The binder covers a largely hydrophobic surface on an ArsR/SmtB family transcription factor from Aeromicrobium wangtongii. This surface is built mainly from helices near the two ends of the target chain, and the binder lays two helices of its own across it.

Target sequence: MSNADQQDPPSPPATPAPGEPLDWVGTFGLLSDPTRMKILLAIHDRPDSAVFELAEATALPTNTVTQALRTLHHAGVVSVRREGRYRRWTLAQEAAHQLLHHISDPPAAAHGQ

Starting binder sequence: SELERARKYLRKSFRKIDRRLDNMMKNADDPETYERLKRAKELLKEMFAAALKALEEKEEAEAAQ

Co-folded model of the target and the binder:
């Protein structure tokens, strides 16, 4: 009953606080956690995913994914936007995005078809 | 101090990620995946250097107050 009965506190704005520099120490700490890394790789693989899609892709409980996303959002690693009634998540920090790209093995695609 | 603890934490975090990349490289069966992971390690080192520089700048700014 975790998804259907959630209590929605007011969400912070989709953007991080203005003028705040990147917190590298916090960011490295967040990236070093295996559960958060798994979620970030899932976001990299499918940008603009909703929480239930990320929970399915990572085989993690929805509340675990939600808590991780809020922590990553406050740190500026991910951003959230509304698309209709869905909240969709994507990578917001370019350095983390580039690292995750090199870690992730993109699916084979017919290039130059 | 807080900055020294932050430096220790940053170094520990870097080692965790770097060790994970090493394990992935050990398990890579093809040269293209191995080279991609090697570049990820190079990028991680660049990110770590930038993080250390940001901490050093904070230390200098606090010492100047």
């Amino acid at each position: 009953m975790s998804n259907a009965d959630q209590q929605d506190p007011p969400s912070p704005p989709a953007t991080p606080a203005p003028g705040e520099p990147l917190d590298w120490v916090g960011t490295f700490g967040l990236l070093s956690d295996p559960t958060r890394m798994k979620i970030l790789l899932a976001i990299h693989d499918r940008p603009d995913s909703a929480v239930f899609e990320l929970a399915e892709a990572t085989a993690l409980p929805t509340n675990t994914v939600t808590q991780a996303l809020r922590t990553l959002h406050h740190a500026g690693v991910v951003s959230v936007r509304r698309e209709g009634r869905y909240r969709r998540w994507t990578l917001a920090q370019e350095a983390a995005h580039q690292l995750l790209h090199h870690i992730s093995d993109p699916p084979a695609a017919a290039h130059g078809q | 101090s807080e900055l020294e603890r932050a430096r220790k934490y940053l170094r520990k975090s870097f080692r965790k990620i770097d060790r994970r990349l090493d394990n992935m490289m050990k398990n890579a069966d093809d040269p293209e995946t191995y080279e991609r992971l090697k570049r990820a390690k190079e990028l991680l080192k660049e990110m770590f250097a930038a993080a250390l520089k940001a901490l050093e700048e904070k230390e200098e700014a606090e010492a100047a107050q």

Every structure and effect described here comes from computational prediction, not from measurement. All mutations are in the binder, and each variant is compared with the working design, the highest-ranking sequence up to that point.

## Variant 1: position 6

Ala6Glu leaves the ranking about the same. In the first helix, Ala6 rests against the target's Val25, whereas glutamate only grazes it, suggesting that this contact contributes little. The mutation is not kept.

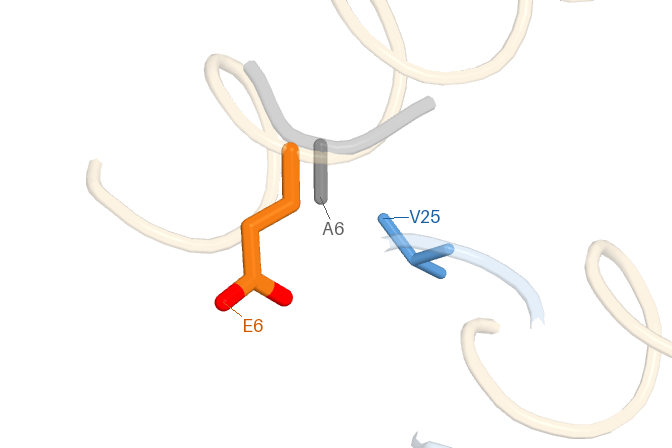
Ala6Glu beside target Val25, with the old side chain gray, the new one orange and target residues blue, as in all close-ups. Only one of the repeated predictions is pictured each time, with dashes for its possible hydrogen bonds; only those that persist from model to model count as bonds in the text.

## Variant 2: position 37

Leu37Phe is a poorer predicted binder. Leu37, in the second helix, lies just within reach of the target's His102 and Ile103. A ring might crowd this spot, but the variant cannot be placed reliably on the target.

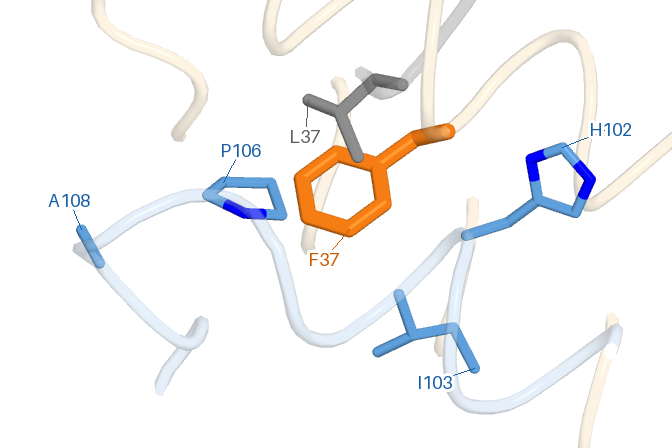
Leu37Phe with target His102, Ile103, Pro106 and Ala108.

## Variant 3: positions 14 and 44

Phe14Leu with Leu44Tyr ranks lower. Both original residues, one from each helix, meet the target's Phe28, and Leu44 also touches its Leu99. Losing one ring or burying a hydroxyl could disturb this cluster, but the pose is uncertain and the effects are inseparable.

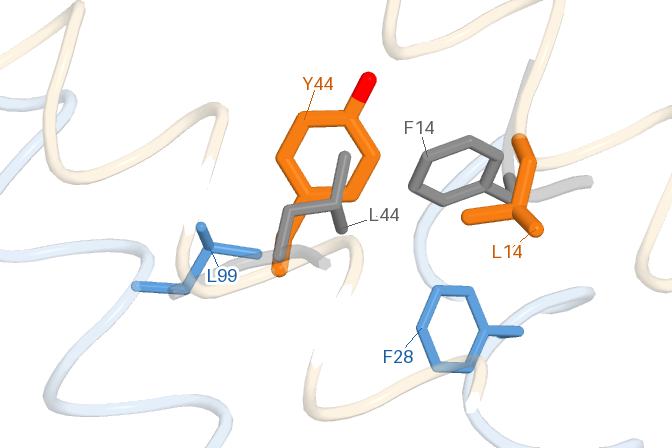
Phe14Leu and Leu44Tyr laid onto the earlier pose, with target Phe28 and Leu99.

## Variant 4: position 13

With Ser13Leu, the modelled interaction gets weaker. Ser13 lies against the target's Phe28, where there may be room only for a small side chain. No dependable model of the leucine complex is available to confirm this.

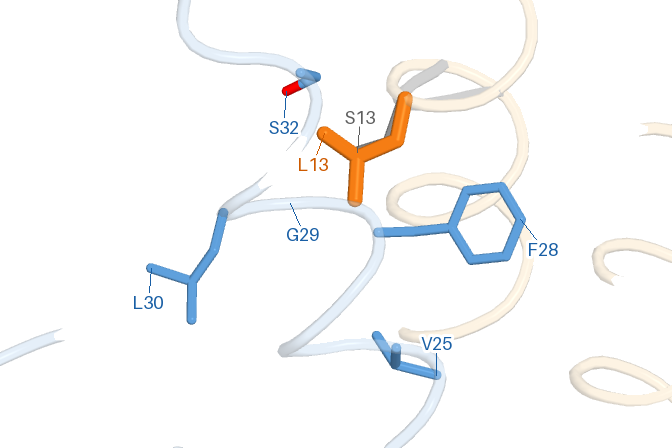
Ser13Leu laid onto the earlier pose, near target Phe28, Gly29 and Ser32.

## Variant 5: positions 37 and 48

Leu37Phe combined with Phe48Pro ranks lower, and its placement is unresolved. Phe48 has only marginal contact with the target's Phe28, but proline tends to break helices. Since Leu37Phe is unfavorable alone, the proline's share is unknown.

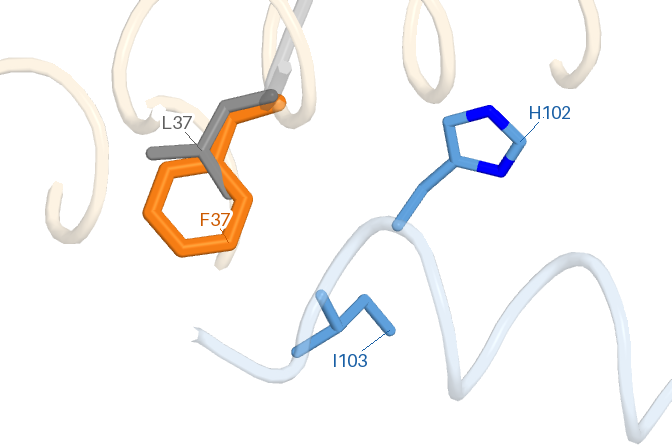
Leu37Phe laid onto the earlier pose, with target His102 and Ile103.

## Variant 6: positions 20 and 48

Arg20Phe with Phe48Ala makes no appreciable difference to the ranking. Arg20 skims the target around Ser32, while phenylalanine settles on the target's nonpolar Pro34, Met37 and Leu41. Ala48 contacts target Phe28, but binder Ala51 no longer does. A gain and a loss may cancel, and neither mutation is kept.

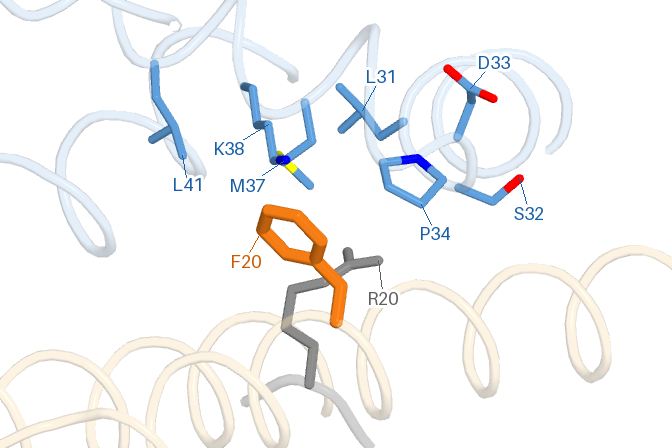
Arg20Phe with target residues including Pro34, Met37 and Leu41.

## Variant 7: position 24

Met24Ile gives a poorer predicted binder. Met24 reaches from the first helix to the target's Ile103. The shorter, branched isoleucine may not reproduce that fit, although its contacts cannot be assigned with confidence.

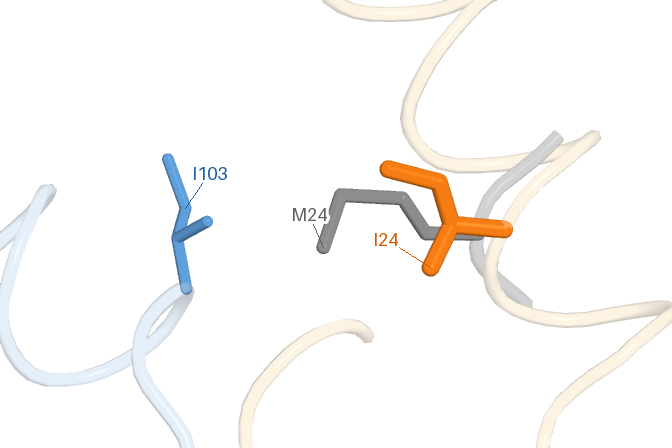
Met24Ile laid onto the earlier pose, with target Ile103.

## Variant 8: position 9

Tyr9Trp weakens the modelled interaction. Tyr9 covers the target's Val25 and Gly29, where the absence of a glycine side chain lets a ring lie close. Tryptophan may fit this patch less well, though the variant's pose is uncertain.

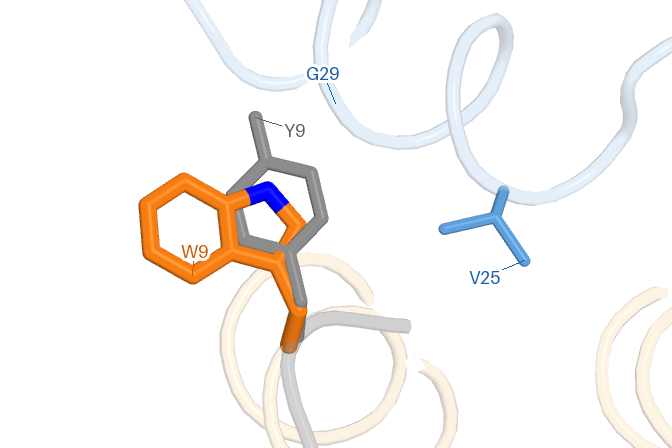
Tyr9Trp laid onto the earlier pose, with target Val25 and Gly29.

## Variant 9: position 36

Arg36Tyr ranks lower. Arg36, in the second helix, touches the target's His102 and forms a salt bridge with its Asp105. Tyrosine cannot supply the positive charge, a plausible cause even without a reliable model of the complex.

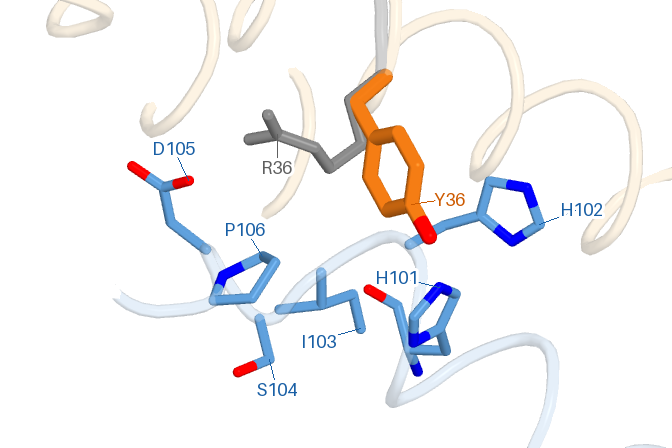
Arg36Tyr laid onto the earlier pose, with target residues including His102 and Asp105.

## Variant 10: position 37

Leu37Asn is a poorer predicted binder, with no well-defined pose. Both a polar and an aromatic replacement thus fall short of leucine. Given its slight contact with the target, Leu37 may matter partly for holding the binder's helices together.

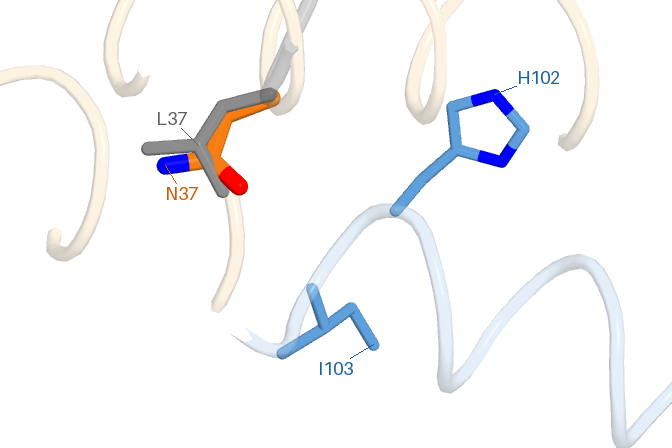
Leu37Asn laid onto the earlier pose, with target His102 and Ile103.

## Variant 11: position 43

With Leu43Phe, the modelled interaction gets stronger. Leu43 contacts the target's Gln98 and Leu99; phenylalanine keeps both and extends to its Ala95. The broader ring probably covers more of this target helix. This variant becomes the working design.

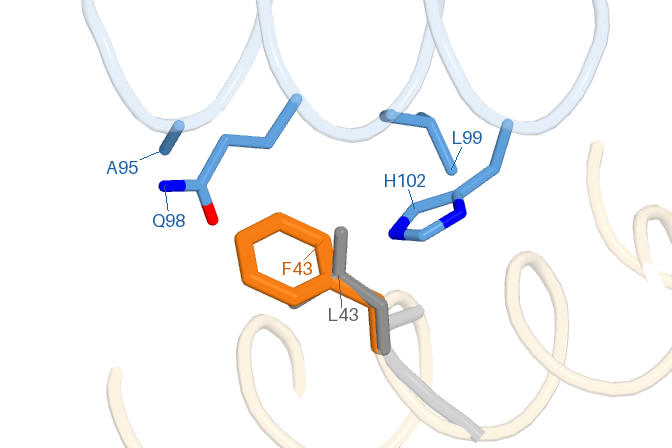
Leu43Phe with target Ala95, Gln98, Leu99 and His102.

## Variant 12: positions 16 and 21

Lys16Phe with Leu21Ile ranks far lower. Lys16 lies against the target's Ser32, and Leu21 against its Ile103. One mutation puts a hydrophobic ring by a polar residue and the other moves a side-chain branch toward the backbone. The doubtful pose implicates neither in particular.

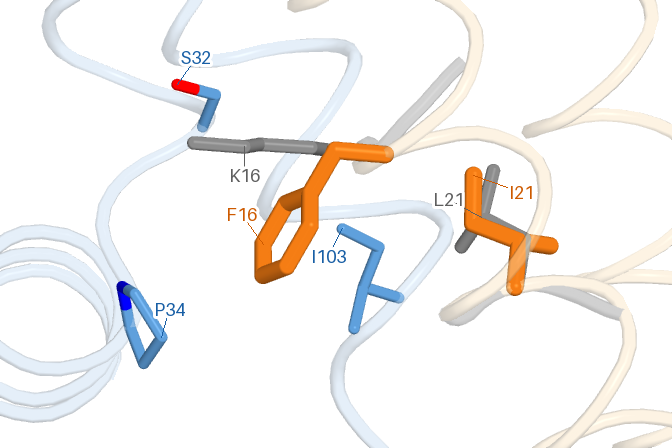
Lys16Phe and Leu21Ile laid onto the earlier pose, with target Ser32, Pro34 and Ile103.

## Variant 13: position 21

Leu21Trp is a much poorer predicted binder and has no trustworthy placement. Leu21 shares the target's Ile103 with binder Met24, and the large indole probably does not fit the space that leucine fills.

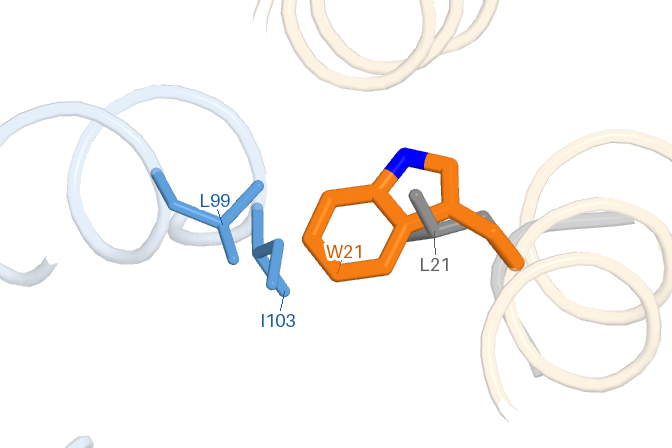
Leu21Trp laid onto the earlier pose, with target Leu99 and Ile103.

## Variant 14: positions 43 and 50

Phe43Leu with Ala50Glu ranks about level with the working design. Reverting to leucine gives up the target's Ala95, while glutamate touches its Trp24 as alanine does. Because the reversion undoes an earlier gain, glutamate may be compensating. The pair is not adopted.

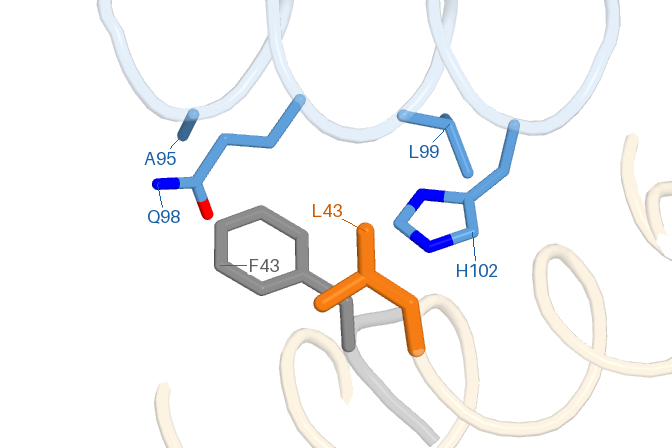
Phe43Leu with target Ala95, Gln98, Leu99 and His102.

## Variant 15: position 6

Ala6Met weakens the modelled interaction. Ala6 only brushes the target's Val25 in the working design, and methionine makes fuller contact with it. The contacts do not explain the decline.

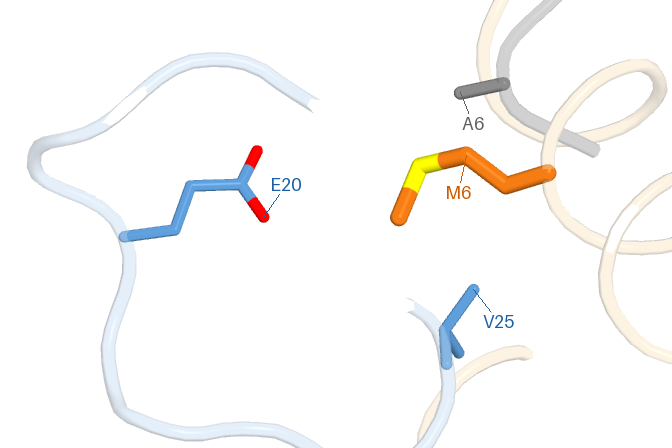
Ala6Met with target Glu20 and Val25.

## Variant 16: position 50

Ala50Glu alone is a better predicted binder. Residue 50, in the second helix, contacts the target's Trp24 before and after, and binder Leu37 now rests on target Ile103. Glutamate's longer chain may cover the indole better, but no new salt bridge or hydrogen bond to the target explains the gain. Glu50 joins Phe43 in the working design.

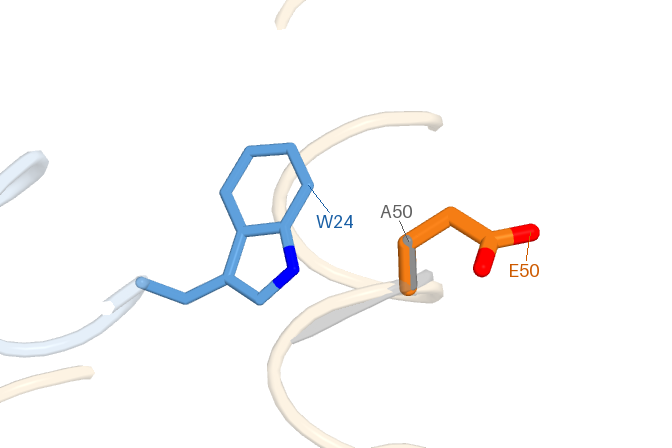
Ala50Glu with target Trp24, the old binder laid onto the new pose.

## Variant 17: positions 9 and 43

Tyr9Lys with Phe43Leu ranks far lower, and the pose becomes unreliable. In the working design, Tyr9 meets the target's Pro9, Val25 and Gly29, and Phe43 its Gln98, Leu99 and His102. Variant 14, which also has Leu43 and Glu50, fares much better, so replacing the tyrosine ring with a charged chain probably accounts for much of the drop.

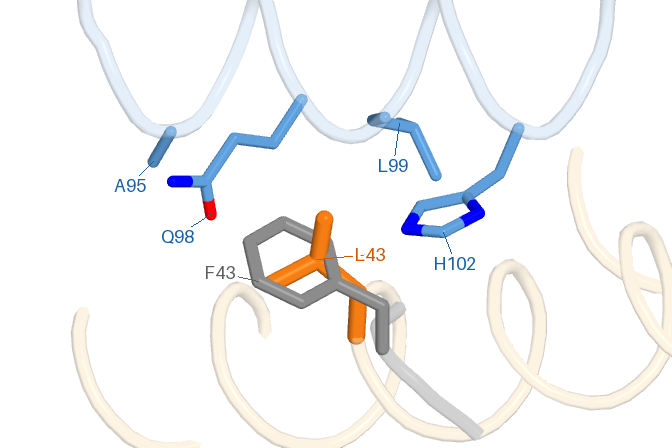
Phe43Leu with target Ala95, Gln98, Leu99 and His102.

## Variant 18: position 10

With Leu10Ile, the modelled interaction gets much weaker. Both isomers contact the target's Val25 and Phe28. However, binder Tyr9 loses target Val25, and binder Met24 and Leu37 lose target Ile103, while binder Ala54 gains target Pro21. Branching near the backbone may shift the whole binder.

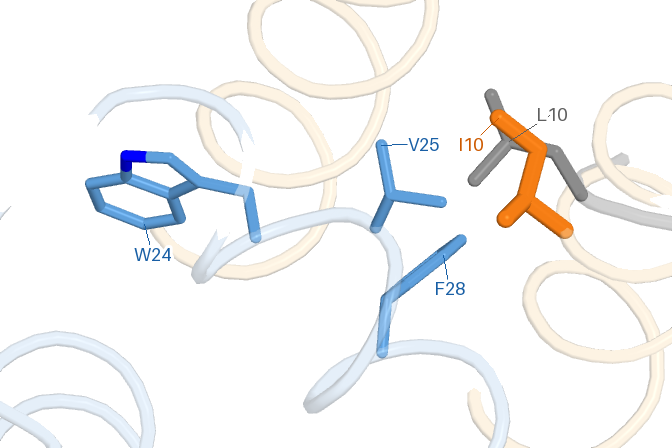
Leu10Ile with target Trp24, Val25 and Phe28.

## Variant 19: positions 14 and 20

Phe14Tyr with Arg20Phe is a much better predicted binder. Tyr14 preserves the contact with the target's Phe28. Arg20 touches target Pro34 and hydrogen-bonds to the backbone of target Ser32; Phe20 trades that bond for a wider hydrophobic contact with Pro34, Met37 and Leu41. Binder Arg36 leaves target His102 and gains a hydrogen bond to the backbone of target Ile103. The added nonpolar contact is a plausible contributor, but neither mutation is tested alone. Both are kept.

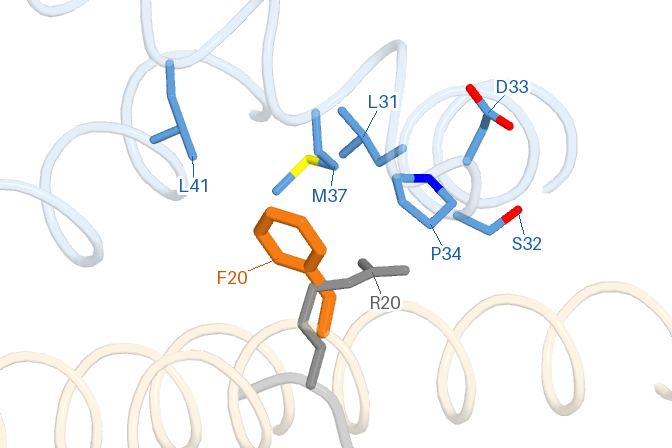
Arg20Phe with target residues including Ser32, Pro34, Met37 and Leu41.

## What the predictions favor

The best design overall carries Phe14Tyr, Arg20Phe, Leu43Phe and Ala50Glu. It ranks far above the starting binder, and its interface is modelled with confidence.

Final binder sequence: SELERARKYLRKSYRKIDRFLDNMMKNADDPETYERLKRAKEFLKEMFAEALKALEEKEEAEAAQ

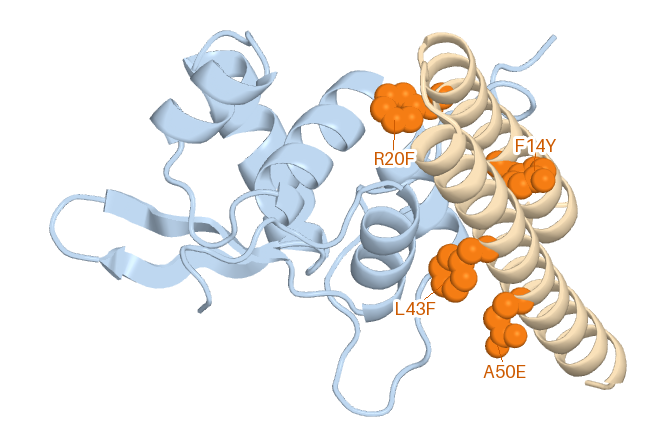
The final complex, with the target pale blue, the binder pale orange and the changed side chains as orange spheres.

The predictions favor a close-fitting, mostly hydrophobic face centered on the target's Phe28. Binder Leu10, Ser13, Tyr14, Ile17, Leu44, Met47, Phe48 and Ala51 surround that ring, although several are never varied alone. Around the target's Ile103, the preferred binder residues are the aliphatic Leu21 and Leu37 and the flexible Met24.

Aromatic side chains are favored at particular binder positions: tyrosine at 9 over target Val25 and Gly29, phenylalanine at 43 along target Gln98 and Leu99, and, together with Tyr14, phenylalanine at 20 over target Pro34, Met37 and Leu41. Among charged residues, the predictions favor arginine at 36, paired with target Asp105, and glutamate at 50, beside target Trp24.

They disfavor methionine at binder position 6, leucine at 13, tryptophan at 9 or 21, and phenylalanine or asparagine at 37. They also disfavor isoleucine at 10 or 24, which suggests that this surface requires the matching side-chain shape as well as hydrophobicity.